Interviewer: The target is the Nitrosopumilus output domain-containing protein from a Thermoprotei archaeon.

Its sequence is: MSEKRELVRNFLKEVLSEVFAPSFYVVLEYHTSKMLGEDFADCLMRDPRKAYEIMTKVLNSEYTVHILDSLVSRHLESLGIDIKDSIMKLKEGDNKLIILAAEKYFKLRRRK

The starting nanobody, numbered sequentially along its chain, is: EVQLVESGGGLVQAGGSLRLSCVASGIKLDESPIAWYRQPPGNERDWVATIFGSFIIYADSVKGRFTVSRDNAKNTLYLQMNSLEPEDTATYYCWDAINRIWGQGTLVTVSS

In silico complex, binder last:
């Protein structure tokens, strides 16, 4: 359980830094800590809908979250990982795709 | 075709101010995450700030001194740099996350 959480944390740190902004995960952590007293990865694993809500508040719109999701999906595709909508599924309470994406992401990096 | 063109660089004394412009063509700046980066002489590119919609985030080293703004009618992104320090000396670039396109850069030199 904590292993999957750490994979998702590190996945988000690396991928969001590459496709959006290096400090963005820190902003998510700050707001999550301030609102809930837990880190963002813990929130995402426990309550994916709440994690989606935090992203929407930080980015000020669902449209912006959707664009971020498409940037992540495109980055994964460039790595040979055919997973789409991993962030948008959080809105439905489903963290399974983002966990799978994180697992595949680090599996490919280890083979390199 | 997508192009980003930076301007406004020059020589300025420490404590001074400068405003950089990034004019975009082939994309609408309000529909893409756009970033400012800088490359100090002999060093790697460092992230400065990202704007996406109404979301703006800054690197800690420039927070409080630099301000990003956007003029959608002119399709232009600005970087207002105040309280400049010699460590701010760099070539400044804008970057479009969706198309992964860099501008040509504009040189800022801050003398002591």
């Amino acid at each position: 359980m904590s292993e999957k959480r750490e994979l998702v944390r590190n996945f988000l740190k690396e991928v969001l830094s590459e496709v959006f902004a290096p400090s963005f995960y820190v902003v998510l952590e700050y707001h999550t800590s301030k609102m809930l007293g837990e880190d963002f990865a813990d929130c995402l694993m426990r309550d994916p809908r709440k994690a989606y809500e935090i992203m929407t508040k930080v980015l000020n719109s669902e449209y912006t979250v959707h664009i971020l999701d498409s940037l992540v999906s495109r980055h994964l595709e460039s790595l040979g990982i055919d997973i789409k909508d991993s962030i948008m599924k959080l809105k439905e309470g489903d963290n399974k795709l983002i966990i799978l994406a994180a697992e595949k992401y680090f599996k490919l990096r280890r083979r390199k | 075709e997508v192009q980003l063109v930076e301007s406004g660089g020059g020589l300025v004394q420490a404590g001074g101010s400068l405003r950089l412009s990034c004019v975009a063509s082939g994309i609408k700046l309000d529909e893409s995450p756009i970033a400012w980066y800088r490359q100090p002489p002999g060093n790697e590119r460092d992230w400065v700030a990202t704007i996406f919609g109404s979301f703006i985030i800054y690197a800690d080293s420039v927070k409080g001194r630099f301000t990003v703004s956007r003029d959608n009618a002119k399709n232009t992104l600005y970087l207002q740099m105040n309280s400049l320090e010699p460590e701010d000396t760099a070539t400044y670039y804008c970057w479009d996350a969706i198309n992964r396109i860099w501008g040509q850069g504009t040189l800022v030199t801050v003398s002591s």

Designer: All structures and outcomes here come from computer prediction and may not reflect real binding.

Interviewer: In which direction does Ile98Trp, in the binder's CDR3, push predicted binding?

Designer: Downward. The model cannot reliably place either the starting nanobody or this mutant on the target, so no contacts explain the drop. The starting design remains the parent sequence.

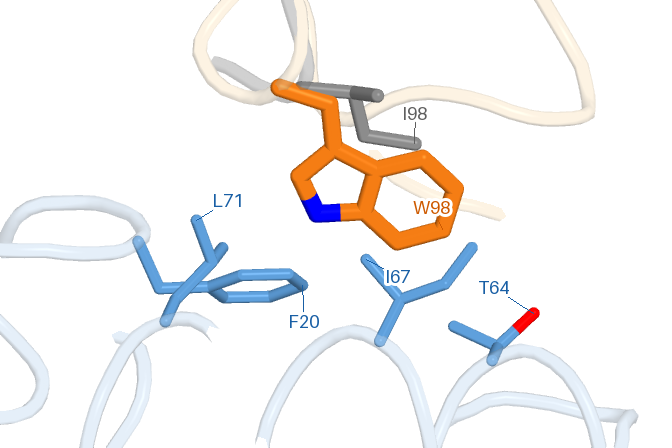
Ile98Trp near target Phe20, Thr64, Ile67 and Leu71, with the old binder laid onto the new pose, the old side chain gray, the new one orange and target residues blue. Each close-up shows one of several predicted models, with close polar atoms joined by dashes; the text counts only contacts that most of the models share.

Interviewer: Pick the word for the predicted binding of Phe52Ile, in CDR2: stronger or weaker?

Designer: Weaker. An aromatic ring gives way to a smaller, branched side chain, but the binder's position stays uncertain and the cause is unclear. Phe52 stays.

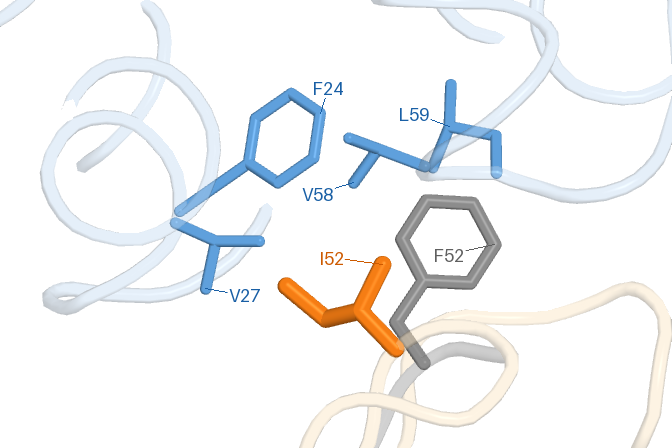
Phe52Ile near target Phe24, Val27, Val58 and Leu59, with the old binder laid onto the new pose.

Interviewer: Is the binder improved by Phe52Leu?

Designer: It appears so in the prediction. A defined complex emerges, with Leu52 against the target's Phe20, Thr64 and Ile67, a largely nonpolar patch on its helices. Leucine is smaller than phenylalanine and branches farther from the backbone than isoleucine, so I infer that shape matters here as well as hydrophobicity. This mutant becomes the parent sequence.

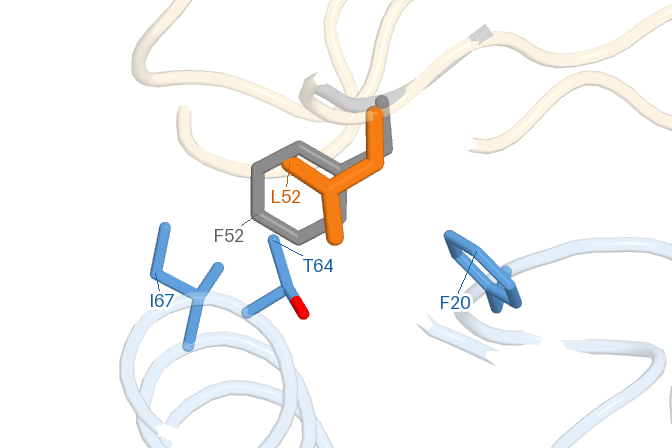
Phe52Leu with target Phe20, Thr64 and Ile67.

Interviewer: Which way does Trp95Ala, at the start of CDR3, move predicted binding?

Designer: Downward. Trp95 only grazes the target's Glu18 and Val19, yet with alanine the model loses its settled placement. Such light contact hardly explains that. The large ring may support the binder's own loops, and we keep it.

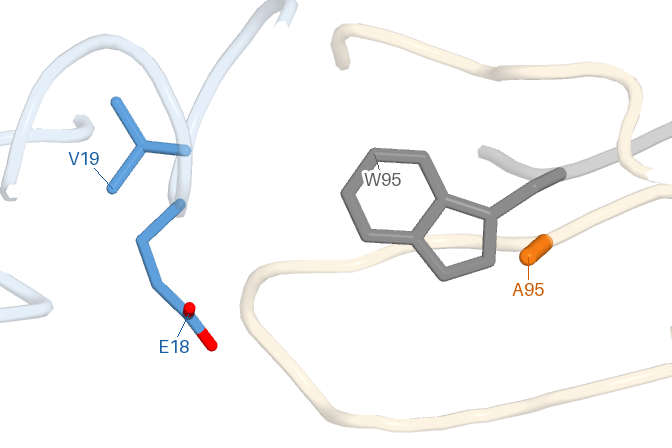
Trp95Ala with target Glu18 and Val19.

Interviewer: And Ala97Leu, also in CDR3: is predicted binding stronger or weaker?

Designer: Much stronger. Ala97 touches the target's Leu71, whereas Leu97 lies against Phe20 and its backbone forms a hydrogen bond with the target's Arg74. Elsewhere, the binder's Ile57 gains contact with target Phe24, and its Pro33 leaves Phe20. The binder's Arg100 also comes close to Arg74, a potentially repulsive pairing of positive charges.

The longer nonpolar side chain probably covers Phe20 well and settles the loop where its backbone can bond, outweighing those costs. Leu97 joins Leu52 in the parent sequence.

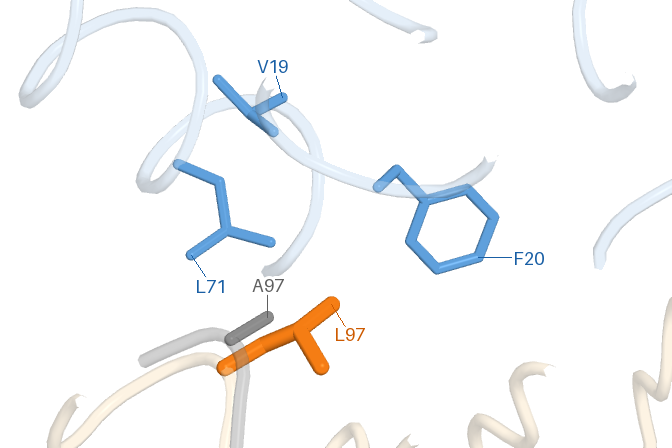
Ala97Leu with target Val19, Phe20 and Leu71.

Interviewer: Does the model suggest that Phe55Leu, in CDR2, improves the binder?

Designer: It appears not; predicted binding worsens sharply. Phe55 nestles among the target's Phe20, Phe24, Val58 and Leu59, and with leucine no reliable arrangement is found. Leucine is still hydrophobic, but it probably cannot fill that cluster or meet its aromatic rings as a flat phenyl group does. Phe55 stays.

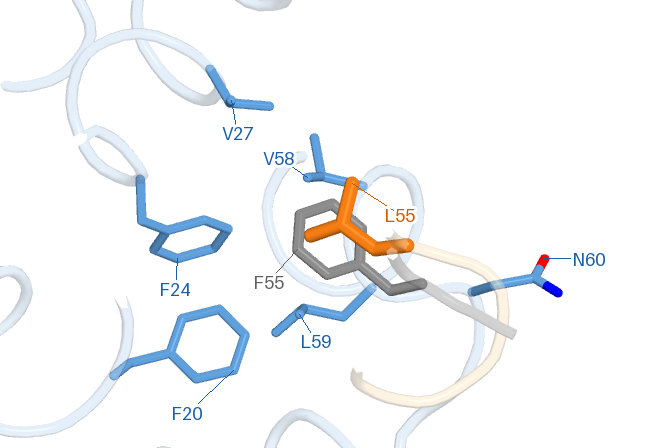
Phe55Leu with target Phe20, Phe24, Val58 and Leu59.

Interviewer: Where does Leu97Phe take predicted binding?

Designer: Far downward. Phe97 still touches the target's Phe20 and adds Val19, while the binder's Pro33 gains target Leu71. However, the backbone hydrogen bond from position 97 to Arg74 disappears. The rigid ring may shift the loop out of position, so touching more residues need not mean a better fit. We keep Leu97.

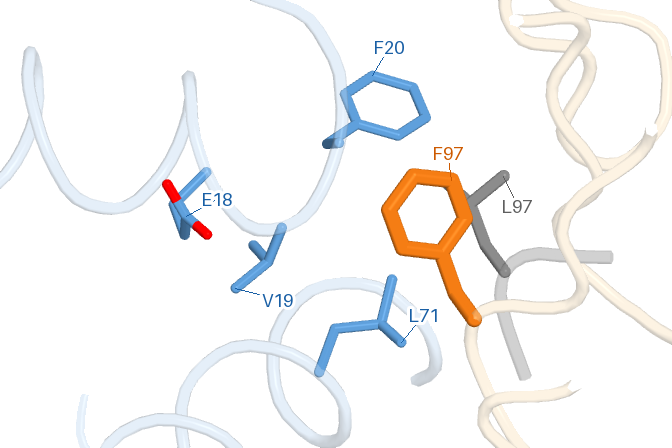
Leu97Phe with target Val19, Phe20 and Leu71.

Interviewer: Would you expect stronger or weaker binding from Phe55Trp?

Designer: Much weaker. Where phenylalanine sits snugly by the target's Phe20, Phe24, Val58 and Leu59, tryptophan leaves the model unsure how the proteins meet. Its double ring is probably too large, which suggests that being aromatic is not enough. The parent sequence is unchanged.

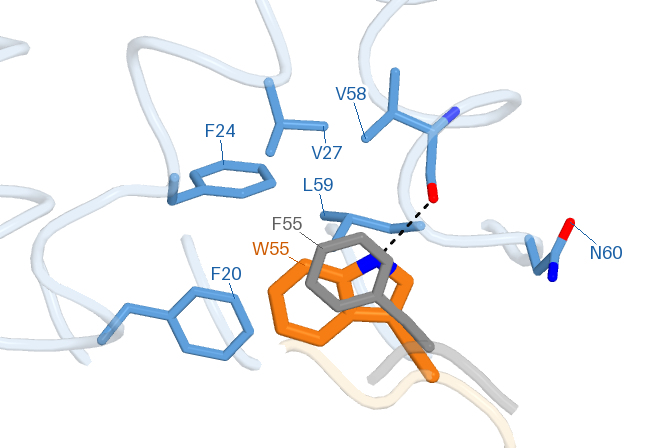
Phe55Trp with target Phe20, Phe24, Val58 and Leu59.

Interviewer: Is Phe55Ile an improvement?

Designer: It appears not; computed binding falls steeply. Ile55 retains the target's Leu59 but loses Phe20, Phe24 and Val58, and the binder's nearby Ile57 loses target Ser23. A short side chain that branches near the backbone seems unable to span the cluster. Phenylalanine remains.

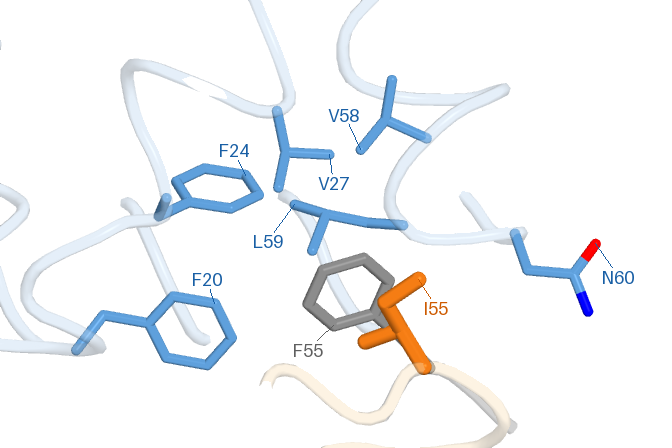
Phe55Ile with target Phe20, Phe24, Val58 and Leu59.

Interviewer: In which direction does Phe55Glu push predicted binding?

Designer: Strongly downward. The defined complex is lost, so there are no dependable new contacts to inspect. The target residues around the original ring are nonpolar, and burying a carboxylate among them would strip away its water without supplying a partner. That is a plausible cause, and the replacement is dropped.

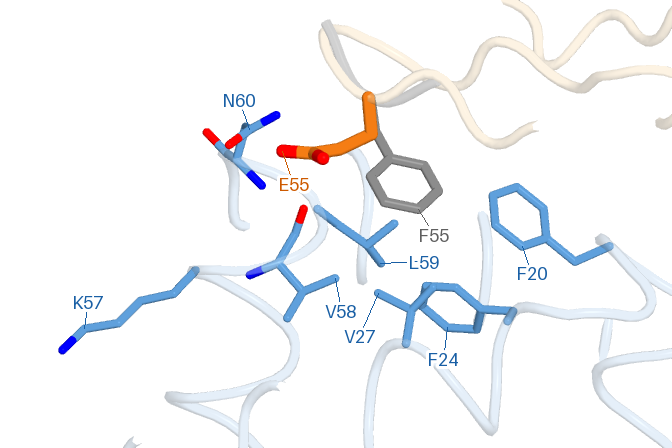
Phe55Glu laid onto the parent's pose, near target Phe20, Phe24, Lys57, Val58 and Leu59.

Interviewer: Stronger or weaker for Phe55Tyr, according to the model?

Designer: Weaker, though by less than the other replacements here so far. Tyr55 keeps the target's Phe20, Phe24, Val58 and Leu59. Elsewhere, the binder's Ile57 loses target Val27, and its Leu97 gains Leu71 but gives up the backbone bond to Arg74. The binder's Arg100 moves away from Arg74, though any relief is evidently insufficient. Accommodating the extra hydroxyl may nudge the whole binder. We stay with Phe55.

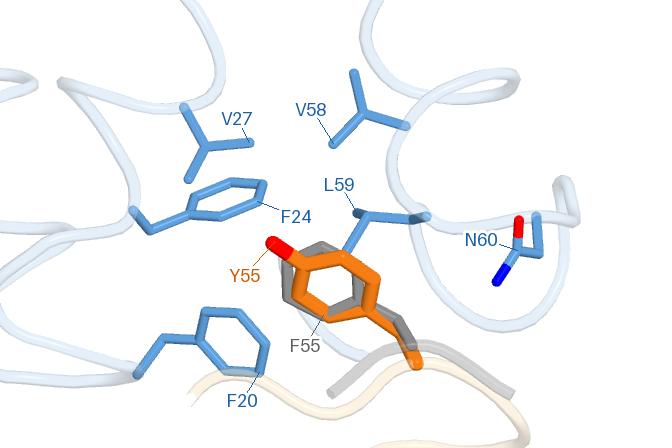
Phe55Tyr with target Phe20, Phe24, Val27, Val58 and Leu59.

Interviewer: Does Leu97Arg make this a better binder?

Designer: It appears not; predicted binding is far worse. Arg97 touches the target's Val19 and Phe20 and hydrogen-bonds to the backbone of Glu18, but its own backbone bond to Arg74 is gone. The binder's Pro33 trades target Ile67 for Phe20 and Leu71, and its Arg100 leaves Arg74.

As with phenylalanine, a larger side chain reaches Val19 while the bond to Arg74 is lost. I infer that leucine is about the right size to seat this loop, so it stays.

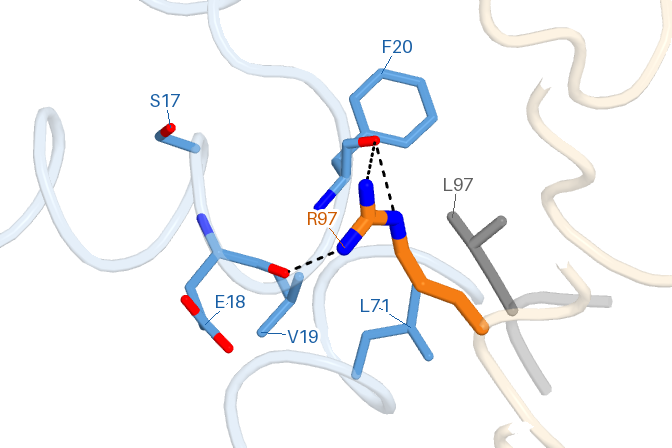
Leu97Arg with target Glu18, Val19, Phe20 and Leu71.

Interviewer: Moving to CDR1, which way does Pro33Tyr send predicted binding?

Designer: A long way down. Pro33 rests against the target's Ile67, and with tyrosine the binder has no trustworthy placement. Proline is compact and restricts the backbone, so a large ring could crowd the target helix, loosen the loop, or both. We keep Pro33.

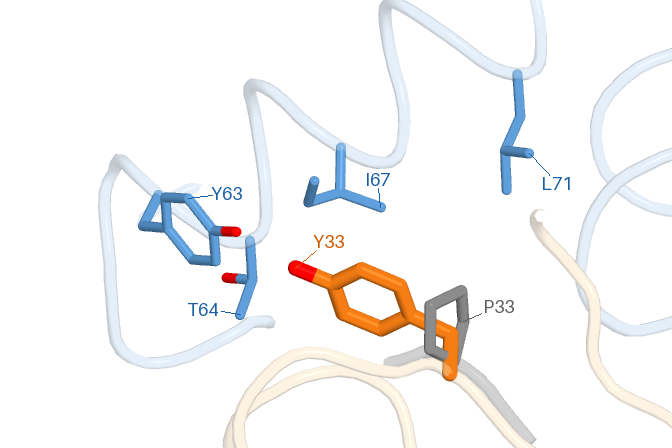
Pro33Tyr laid onto the parent's pose, near target Tyr63, Thr64, Ile67 and Leu71.

Interviewer: Pick the word for the modelled binding of Thr50Met, in CDR2: stronger or weaker?

Designer: Weaker, by a wide margin. Thr50 both touches the target's Phe20 and hydrogen-bonds to its backbone. With methionine, the docking becomes uncertain. Methionine has no hydroxyl for such a bond and needs more room, and either could be responsible. Thr50 stays.

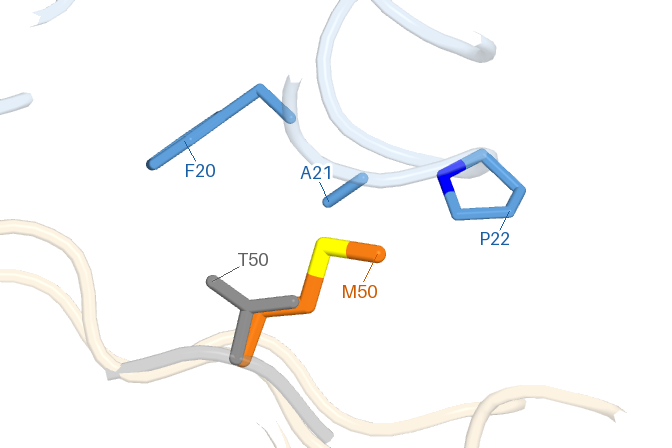
Thr50Met laid onto the parent's pose, near target Phe20, Ala21 and Pro22.

Interviewer: Is the current parent sequence, with Leu52 and Leu97, improved by Ile98Trp?

Designer: It appears so; predicted binding strengthens. Ile98 touches the target's Leu71 and makes a backbone hydrogen bond with Arg74. Trp98 keeps both and also lies against Ser70 and Arg74, while the binder's Pro33 gains Leu71. The broad ring probably covers more of this helix, and tryptophan often sits favorably alongside arginine.

The same replacement fares worse in the starting design, so its benefit seems to depend on the binder already being well seated. This mutant becomes the parent sequence.

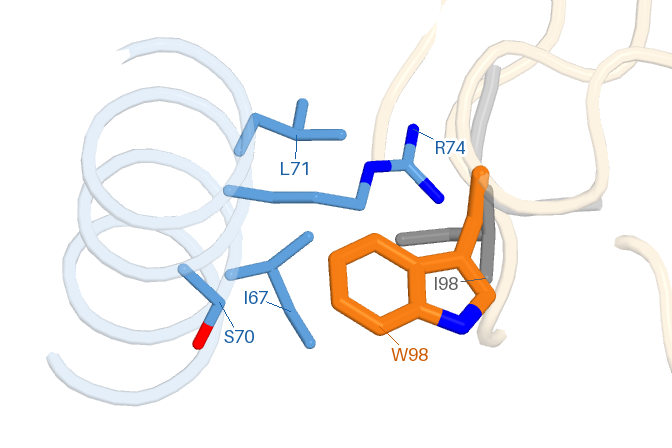
Ile98Trp with target Ile67, Ser70, Leu71 and Arg74.

Interviewer: In which direction does Ile57Leu, in CDR2, push predicted binding?

Designer: Downward. Both side chains touch the target's Ser23, Phe24 and Val27, but the binder's framework residue Trp47 loses Ser23, and its Leu97 loses the backbone bond to Arg74. Moving the branch point may tilt the binder enough to disturb distant contacts. Ile57 is retained.

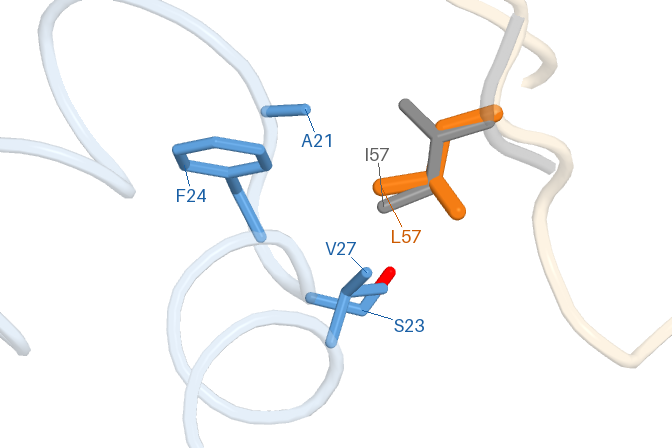
Ile57Leu with target Ala21, Ser23, Phe24 and Val27.

Interviewer: Is Pro33Leu expected to bind more strongly or more weakly?

Designer: Much more weakly. Pro33 now touches both Ile67 and Leu71 on the target, and with leucine the model cannot settle on a complex. Leucine would suit those neighbors chemically, so this result and the tyrosine one together point to limited room or a need for proline's rigid backbone. Proline stays.

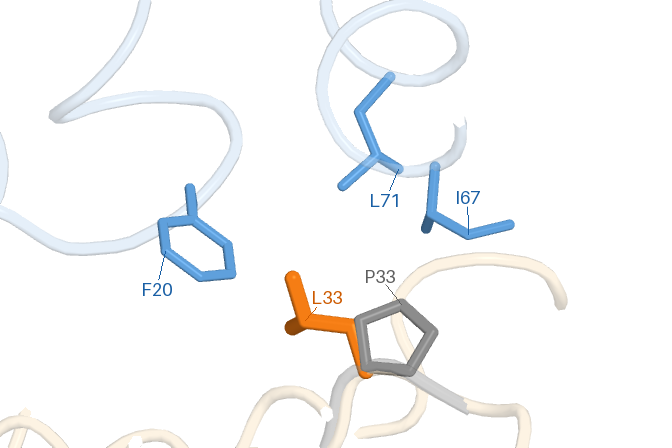
Pro33Leu laid onto the parent's pose, near target Phe20, Ile67 and Leu71.

Interviewer: With Trp98 in place, does Phe55Tyr improve the binder?

Designer: It appears not; predicted binding worsens. Tyr55 again keeps the target's Phe20, Phe24, Val58 and Leu59. The binder's Ile57 gains target Ala21 but loses Val27, its Pro33 loses Ile67, and its Ser54 loses a hydrogen bond to Asn60. In both backgrounds, the hydroxyl seems to be accommodated at the expense of other contacts. Phe55 stays.

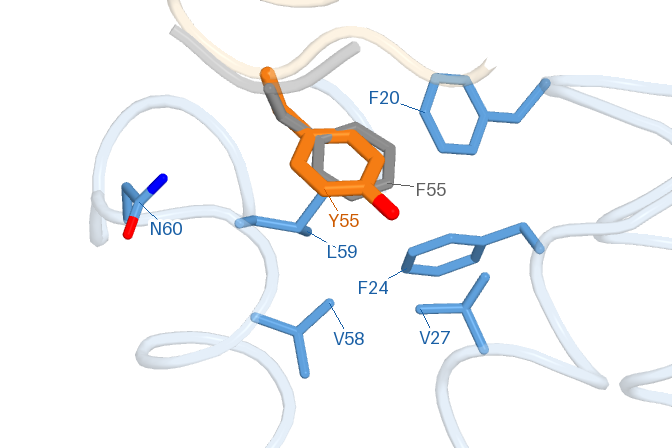
Phe55Tyr in the Trp98 background, with target Phe20, Phe24, Val27, Val58, Leu59 and Asn60.

Interviewer: Which design comes out best overall?

Designer: The one carrying Phe52Leu+Ala97Leu+Ile98Trp. Its predicted binding is far better than that of the starting nanobody, and the model is confident about its interface.

Its sequence is: EVQLVESGGGLVQAGGSLRLSCVASGIKLDESPIAWYRQPPGNERDWVATILGSFIIYADSVKGRFTVSRDNAKNTLYLQMNSLEPEDTATYYCWDLWNRIWGQGTLVTVSS

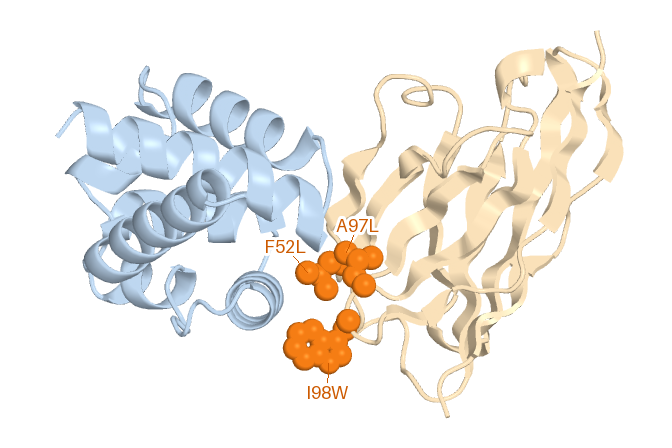
The whole final complex, with the target pale blue, the binder pale orange and the side chains that differ from the start as orange spheres.

Interviewer: What does this target want from a binder?

Designer: The predictions favor closely fitted nonpolar side chains around the target's Phe20, which the binder's Thr50, Leu52, Phe55 and Leu97 all touch. In CDR2, they favor a plain phenyl ring at 55 for the cluster of Phe20, Phe24, Val58 and Leu59. They prefer leucine at 52, reaching Thr64 and Ile67, and isoleucine at 57, along Ser23, Phe24 and Val27. Position 50 suits threonine, small and able to bond to the target's backbone. The binder's Trp47, beside target Ala21, Pro22 and Ser23, and its Ser54, bonded to Asn60, also take part, though neither is tested by replacement.

In CDR1, compact proline at 33 is favored against the target's Ile67 and Leu71. In CDR3, the predictions favor keeping Trp95, with leucine at 97 and, once the binder is seated, tryptophan at 98. The backbones of 97 and 98 both bond to the target's Arg74. The binder's Arg100 remains near that same positive charge, at an unknown cost.

The predictions disfavor larger side chains at 33 and 50, going beyond leucine's size at 97, and changing the size or polarity of the ring at 55. Even a conservative replacement needs checking across the whole interface, because it can keep its own contacts while other residues lose theirs.